Designing a nanobody against a Bacteroidales DUF4099 protein

A leucine in a loop is the landmark of this site on the target, a DUF4099 domain-containing protein from Bacteroidales. The starting nanobody gathers CDR1, CDR3 and framework side chains around it, while CDR2 pairs with a target strand, backbone to backbone.

Target sequence: MGKKSNCIFSETDMDWTRLQSFGISRQQLEDSGNLDPLLSGEETAVLSVHLRTALIDLTMDATIRLVRSTDGNALMEINGVSPDNGSFEE

Starting nanobody: EVQLVESGGGLVQPGRSLTLSCAASGFPIDGAVMGWYRQAPGKQRELVAAIDDVILYYADSVKGRFTISRDNAKNSIYLQMNSLRPEDTALYYCAAYDQSEDTSRFYWGQGTQVTVSS

The two are predicted to dock like this:
């Protein structure tokens, strides 16, 4: 786990169930090198996620980082990445 | 009765900042998904930011410039808009979905106008 002097977040701050619902597992984050950046409060590389909320339900490319709410709770910040205009696989 | 009342819109120069506020009544926001939409004339409404108790979402067009926040004690959400651009000109709506309702139960405010122009 991260050290307290350098970590903004710990693994216990992560909502692994919610991340798994996006199609992103702890192992995927660790294997891709994104876990340490998340715990340090940095953005991940671009990931494919299926964001499901009442206001938005779509698969998108996005980056993720953790931020603290005013109450001190960790929140997952999902930042959309605009798709390529001329994608050939769509 | 559910009400969402936006405020804080106005005319500003490019590169400046505004803070929008949305005060909710008739339900506690801490169990809801809340968001900000915007609609420019002749364009479709777009979601720019959303918040619930575990997720923050930002559209690519505003990430790094806009910040949504929630204050449960004031039953309000906010949109801090920095580095404003003319393309941010739009009517901005607060929206809510109460978790006990289906998608047909979206609640909308009347909107607050943001105009970014020299």
């Amino acid at each position: 786990m991260g050290k307290k002097s350098n970590c903004i977040f710990s693994e216990t701050d992560m909502d692994w169930t919610r991340l798994q619902s996006f199609g992103i597992s702890r192992q995927q984050l660790e294997d891709s090198g994104n876990l340490d950046p998340l715990l340090s409060g940095e953005e991940t590389a671009v990931l494919s996620v299926h964001l499901r909320t009442a206001l938005i339900d779509l698969t998108m490319d996005a980056t993720i980082r953790l931020v603290r709410s005013t109450d001190g709770n960790a929140l997952m910040e999902i930042n959309g990445v605009s798709p390529d205009n001329g994608s050939f696989e769509e | 009765e559910v009400q969402l009342v936006e405020s804080g819109g106005g005319l500003v120069q490019p590169g400046r900042s505004l803070t929008l506020s949305c005060a909710a009544s008739g339900f506690p926001i801490d169990g809801a998904v809340m968001g900000w939409y915007r609609q420019a004339p002749g364009k479709q409404r777009e979601l720019v930011a959303a918040i619930d108790d575990v997720i923050l979402y930002y559209a690519d067009s505003v990430k790094g410039r806009f910040t949504i926040s929630r204050d449960n004690a004031k039953n309000s959400i906010y949109l801090q808009m920095n580095s404003l651009r003319p393309e941010d000109t739009a009517l901005y709506y607060c929206a809510a979905y109460d978790q006990s309702e289906d998608t047909s139960r979206f609640y909308w405010g009347q909107g607050t106008q943001v105009t970014v122009s020299s």

All the interfaces here are computer models, and the effects on binding are predicted from them, not measured. Numbering runs sequentially along each chain, without an antibody scheme. Each step edits the template, meaning the best design so far.

Step 1. With isoleucine in place of Asp53 and serine in place of Tyr57, both in CDR2, predicted binding is far worse than the template's. Binder Tyr57 lies against target Leu51, Ile56 and Met60, whereas Asp53 only grazes target Leu75. The variant cannot be placed reliably on the target. Stripping the ring from that hydrophobic patch is a plausible cause, but the swaps cannot be judged separately.

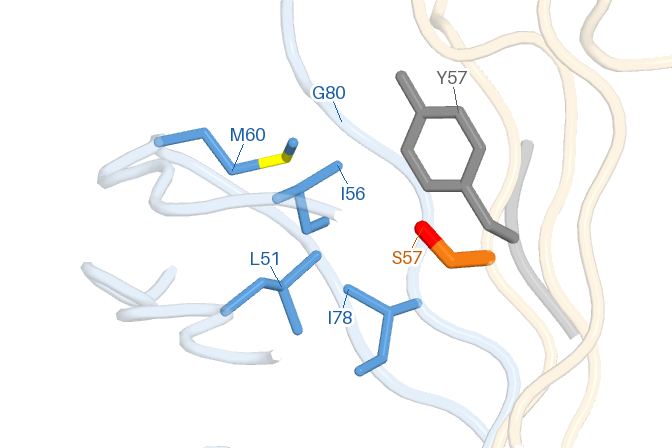
Serine (orange) in place of Tyr57 (gray), with target Leu51, Ile56, Met60, Ile78 and Gly80 in blue. Here and below, any dashes link polar atoms that lie close in one sampled model; the text follows the consensus of the predictions, so the two can differ.

Step 2. If tyrosine is put in place of Leu56, the binder is predicted to bind worse. Either CDR2 residue rests on target Leu75 and Glu77 and makes backbone hydrogen bonds to target Met76 and Ile78. Elsewhere, binder Leu47 loses touch with target Leu55, so the bulkier ring may shift the fit, though that loss alone explains little.

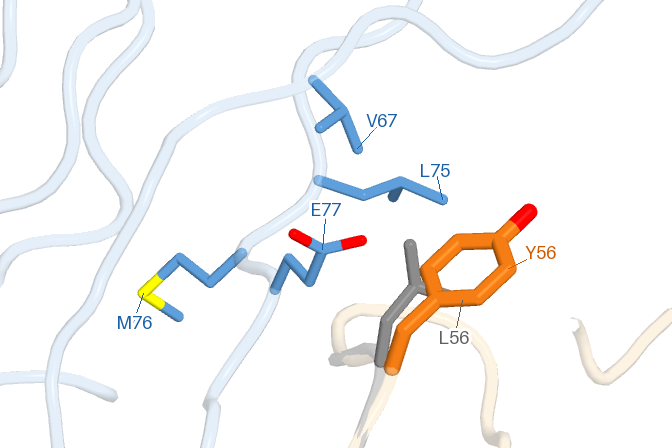
Tyrosine in place of Leu56, beside target Val67, Leu75, Met76 and Glu77.

Step 3. If the binder is edited to carry threonine in place of Phe106, it is expected to bind about as strongly. The CDR3 ring covers target Ala54 and Leu55, while threonine hardly reaches that leucine. Binder Leu47 also leaves target Leu55, but binder Ile55 picks up target Leu51, perhaps in compensation. The template keeps phenylalanine.

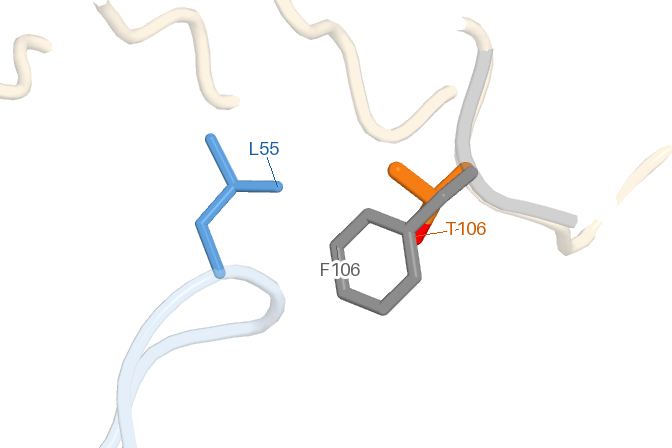
Threonine in place of Phe106 near target Leu55, with the old binder overlaid on the new pose.

Step 4. Isoleucine in place of Val54, together with isoleucine in place of Leu56, brings a predicted gain in complex formation. Binder Ile54 keeps valine's contact with target Arg18 and extends to target Leu19 and Phe22, while position 56 retains its partners. Wider hydrophobic cover of the target helix could explain the gain, although neither swap is tested alone. Both enter the template.

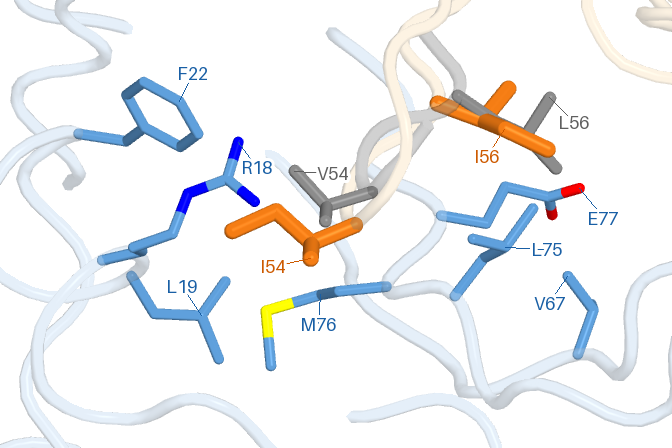
Isoleucines in place of Val54 and Leu56, with target Arg18, Leu19, Phe22, Leu75, Met76 and Glu77.

Step 5. As a variant of the template, the design with histidine in place of Tyr58 is predicted to be a far weaker binder. The CDR2 backbone still bonds to target Ile78 and Gly80, but the side chain no longer leans on target Glu77. Giving up that contact with nothing in return may account for the drop.

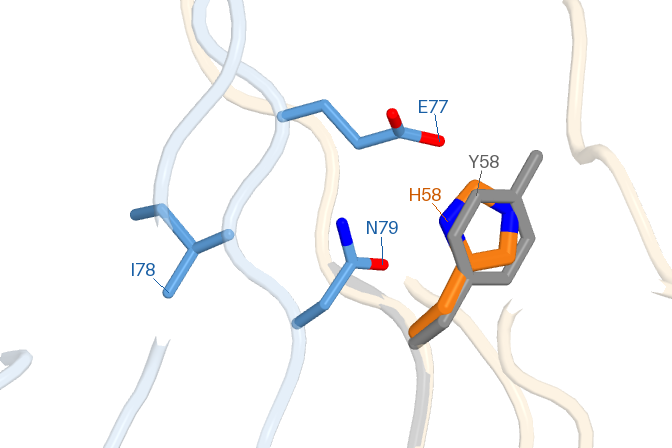
Histidine in place of Tyr58, alongside target Glu77, Ile78 and Asn79.

Step 6. Set against the template, valine in place of Ile56 comes out roughly equivalent in computed binding. The shorter side chain lets go of target Leu75 but keeps target Glu77 and the strand pairing, and framework Asp60 gains contact with target Ser82. Reaching that leucine seems dispensable, though the template retains isoleucine.

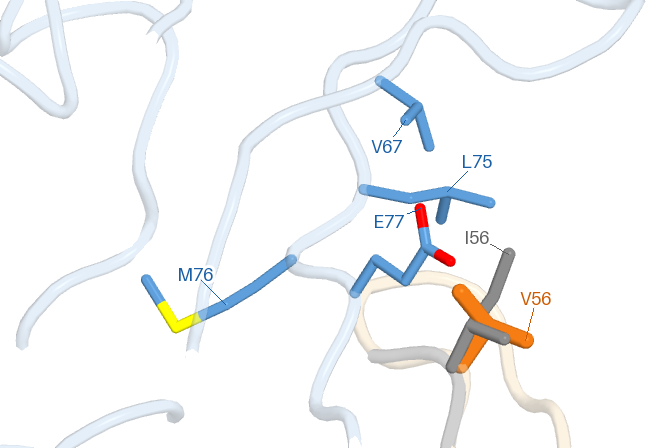
Valine in place of binder Ile56, with target Val67, Leu75, Met76 and Glu77.

Step 7. If asparagine goes in place of Tyr58, the binder is predicted to bind about equally well. Like histidine, it keeps the backbone bonds and gives up target Glu77, but it also hydrogen-bonds to target Asn79. That polar contact plausibly repays the lost packing. Tyrosine stays in the template.

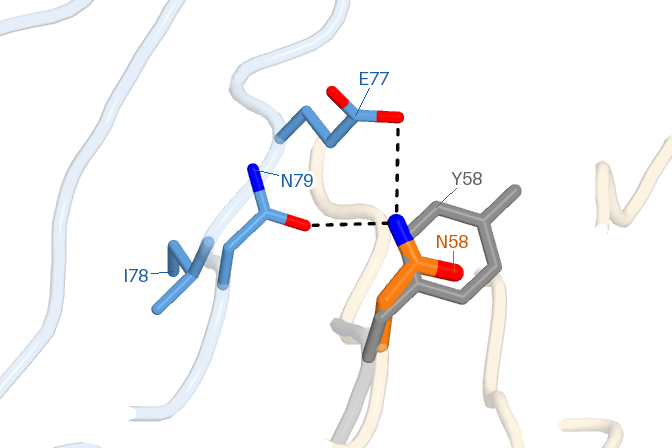
Asparagine in place of Tyr58, alongside target Glu77, Ile78 and Asn79.

Step 8. Edited to have serine in place of Ile54, the binder is expected to bind more strongly. Packing against target Arg18, Leu19 and Phe22 gives way to hydrogen bonds with target Asp15 and Arg18, and the backbone bond to target Met76 survives. Binder Ile55 now reaches target Arg18 and Met76, and binder Asp60 meets target Ser82. A small hydroxyl apparently suits this charged corner and leaves room for its neighbour. Serine is carried forward.

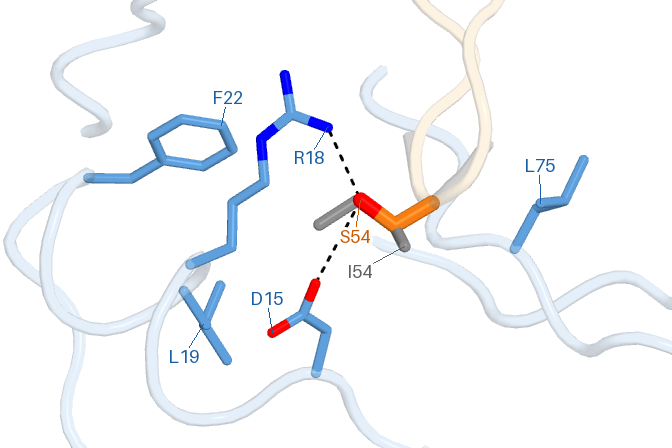
Serine in place of Ile54, among target Asp15, Arg18, Leu19, Phe22 and Leu75.

Step 9. For histidine in place of Asp53, the predicted consequence is a loss in binding. Both CDR2 side chains merely brush target Leu75, but the adjacent binder Ser54 loses its hydrogen bond and packing with target Asp15. The cost may be indirect, or may reflect removing a negative charge near target Arg18.

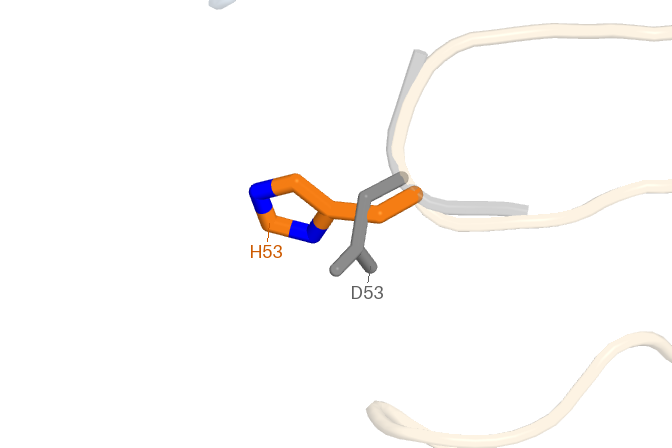
Histidine in place of Asp53, with no target residue near enough to draw.

Step 10. The variant with phenylalanine in place of Tyr97 is modelled as about as effective a binder as the template. Either CDR3 ring sits against target Ala54, which suggests that the hydroxyl adds little. The template is unchanged.

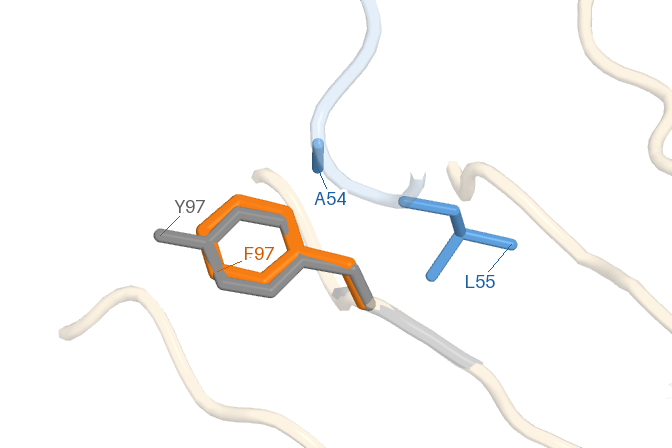
Phenylalanine in place of Tyr97, next to target Ala54 and Leu55.

Step 11. With asparagine in place of Ile55 and histidine in place of Phe106, computed binding is far worse than the template's. Binder Ile55 nestles among target Arg18, Phe22, Thr53, Met76 and Ile78, and binder Phe106 touches target Leu55. The variant yields no trustworthy arrangement of the complex. Since position 106 tolerated threonine, suspicion falls on the polar amide in a largely greasy pocket, but the pair leaves that unproven.

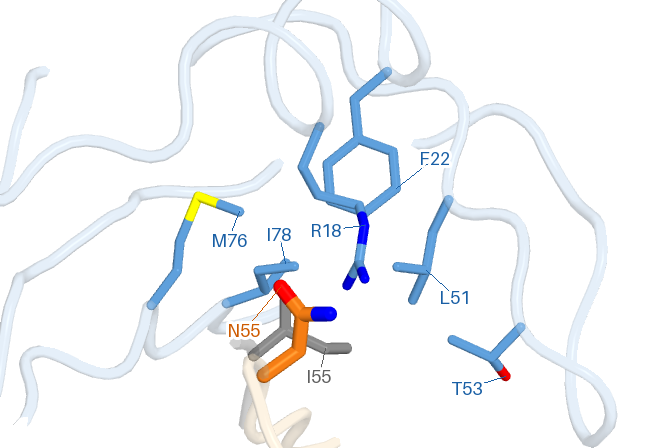
Asparagine in place of Ile55, with target Arg18, Phe22, Leu51, Thr53, Met76 and Ile78.

Step 12. If arginine is put in place of Tyr97, the binder is predicted to bind better. It preserves the packing against target Ala54 and adds a hydrogen bond to that residue's backbone. A long, flexible donor can probably reach a carbonyl that the ring could not. Binder Leu47 slips off target Leu55, apparently at tolerable cost. Arginine joins the template.

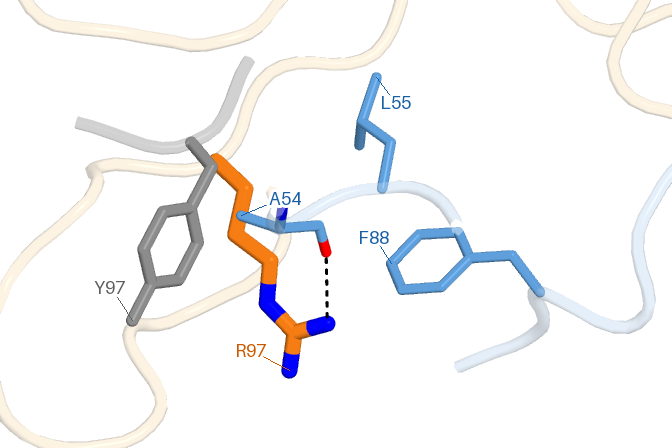
Arginine in place of Tyr97, with target Ala54, Leu55 and Phe88.

Step 13. If the binder takes glutamine in place of Ser54 and phenylalanine in place of Tyr58, it is expected to bind far less strongly. Glutamine lies against target Arg18 without serine's hydrogen bond and leaves target Asp15, while binder Ile55 loses target Arg18 and Met76. Phenylalanine reproduces tyrosine's contacts. This points toward crowding at position 54, without excluding a role for the missing tyrosine hydroxyl.

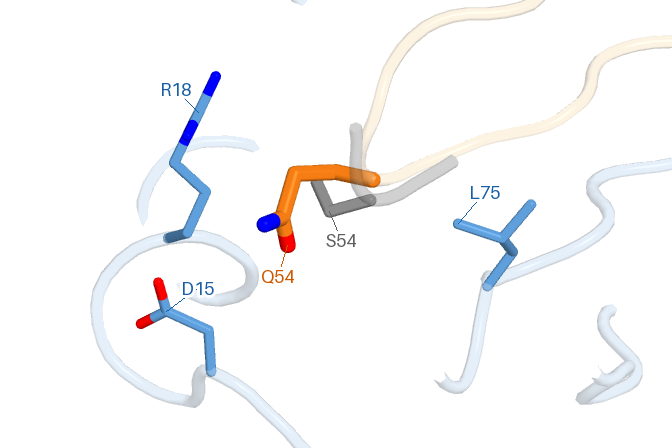
Glutamine in place of Ser54, near target Asp15, Arg18 and Leu75.

Step 14. Putting isoleucine back in place of Ser54 means a predicted loss for complex formation. Packing on target Arg18, Leu19 and Phe22 returns at the expense of the hydrogen bond to that arginine, whose salt bridge switches from binder Asp52 to Asp53. Binder Ile55 trades target Arg18 and Thr53 for Leu19. As in step 8, the small polar residue seems worth more than extra hydrophobic surface.

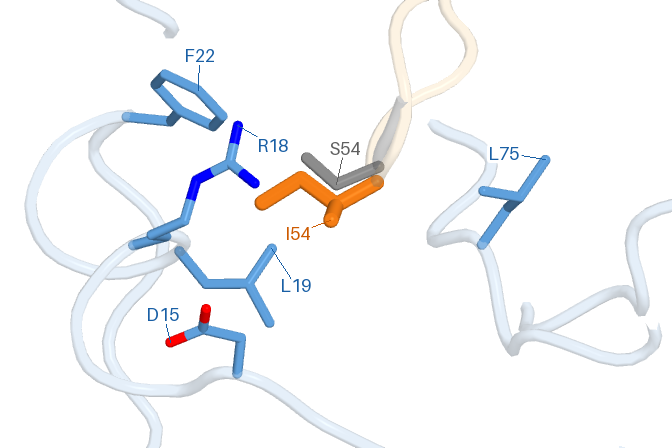
Isoleucine in place of Ser54, among target Asp15, Arg18, Leu19, Phe22 and Leu75.

Step 15. As a variant of the template, serine in place of Gly35 makes a far weaker predicted binder. Either CDR1 residue only skims target Leu55, yet binder Val33, Ile55 and Tyr57 lose target Ala54, Thr53 and Ile56, respectively. There may be no room for a side chain here without disturbing the surrounding interface.

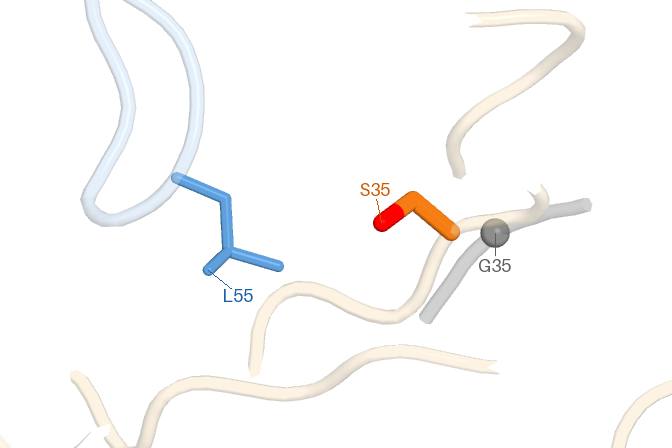
Serine in place of Gly35, near target Leu55.

Step 16. Compared with the template, phenylalanine in place of Val33 plus valine in place of Ser54 is computed to bind worse. The CDR1 ring adds target Thr53 to its contacts with Ala54 and Leu55. Binder Val54 touches target Arg18 and Phe22 but lacks serine's side-chain hydrogen bond, and binder Ile55 loses target Arg18, Thr53 and Met76. New links from binder Asp53 to target Arg18 and binder Lys63 to target Gly80 seem insufficient compensation. Neither swap can be blamed alone.

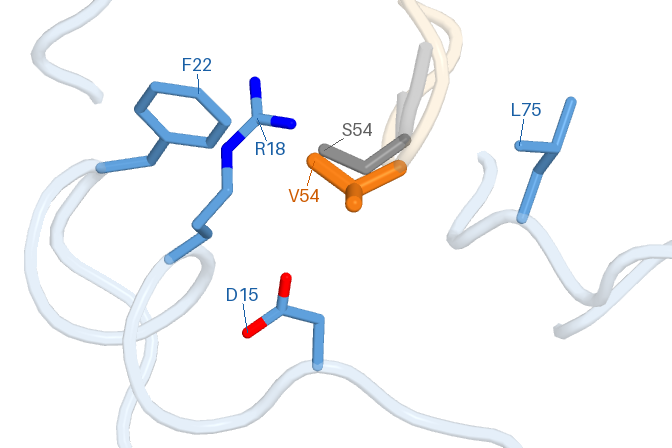
Valine in place of Ser54, with target Asp15, Arg18, Phe22 and Leu75.

Step 17. If leucine goes in place of Ala96, the binder is predicted to bind about equally well. This CDR3 alanine scarcely meets target Leu55, and leucine finds no lasting partner, so the position looks peripheral. Binder Asp60 gains a hydrogen bond to target Ser82 without evident benefit. Alanine stays.

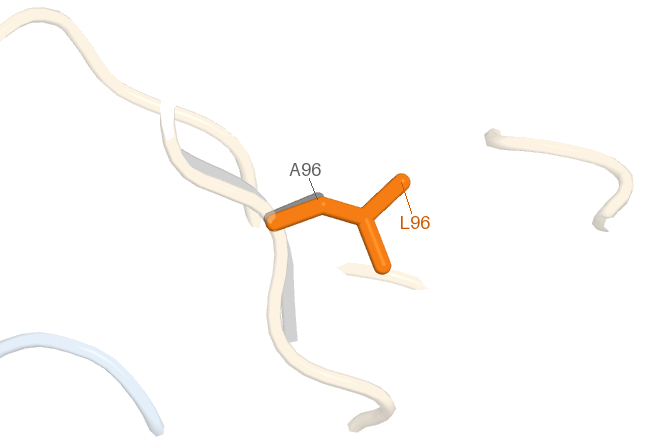
Leucine in place of Ala96, with no target residue within drawing range.

Step 18. Edited to carry glutamate in place of Val33, the binder is expected to bind more strongly. Valine simply rests on target Ala54 and Leu55. Glutamate still packs against that leucine and hydrogen-bonds to target Thr53 and the backbone of target Ala54 and Leu55. Its carboxylate probably satisfies the loop's exposed donors, outweighing the lost bond from binder Tyr37 to the same backbone. The swap is kept.

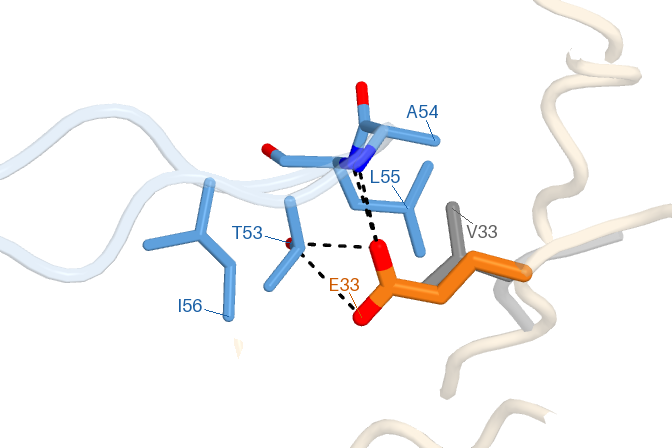
Glutamate in place of Val33, against target Thr53, Ala54, Leu55 and Ile56.

The best design is that of step 18, which differs from the start by Glu33, Ser54, Ile56 and Arg97. It is predicted to bind far better than the starting nanobody, and its interface is modelled with confidence.

Final sequence: EVQLVESGGGLVQPGRSLTLSCAASGFPIDGAEMGWYRQAPGKQRELVAAIDDSIIYYADSVKGRFTISRDNAKNSIYLQMNSLRPEDTALYYCAARDQSEDTSRFYWGQGTQVTVSS

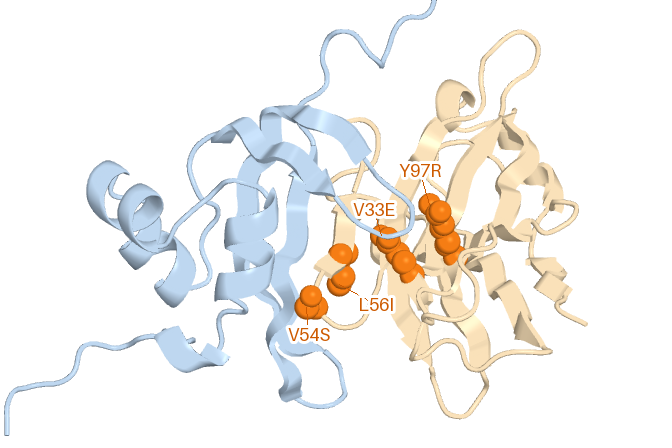
The whole final complex, with the target pale blue, the binder pale orange and the side chains that differ from the start as orange spheres.

The predictions favor a binder whose CDR2 backbone, at positions 54, 56 and 58, pairs with target Met76, Ile78 and Gly80. Hydrophobic Ile55 and aromatic Tyr57 of the binder fill the adjoining nonpolar surface, while its acidic Asp52 and small, polar Ser54 engage target Arg18. Binder position 56 suits isoleucine or valine, and position 58 suits tyrosine for packing or asparagine for hydrogen bonding. Around target Leu55, the models reward side chains that bond to the loop's backbone, namely binder Glu33 and Arg97, while positions 96 and 106 show some tolerance.

On the binder, the predictions argue against serine at Gly35, larger residues at 54, tyrosine at 56 and histidine at 53 or 58. Polar replacements for Ile55 or Tyr57 also look risky, though that evidence comes only from paired swaps.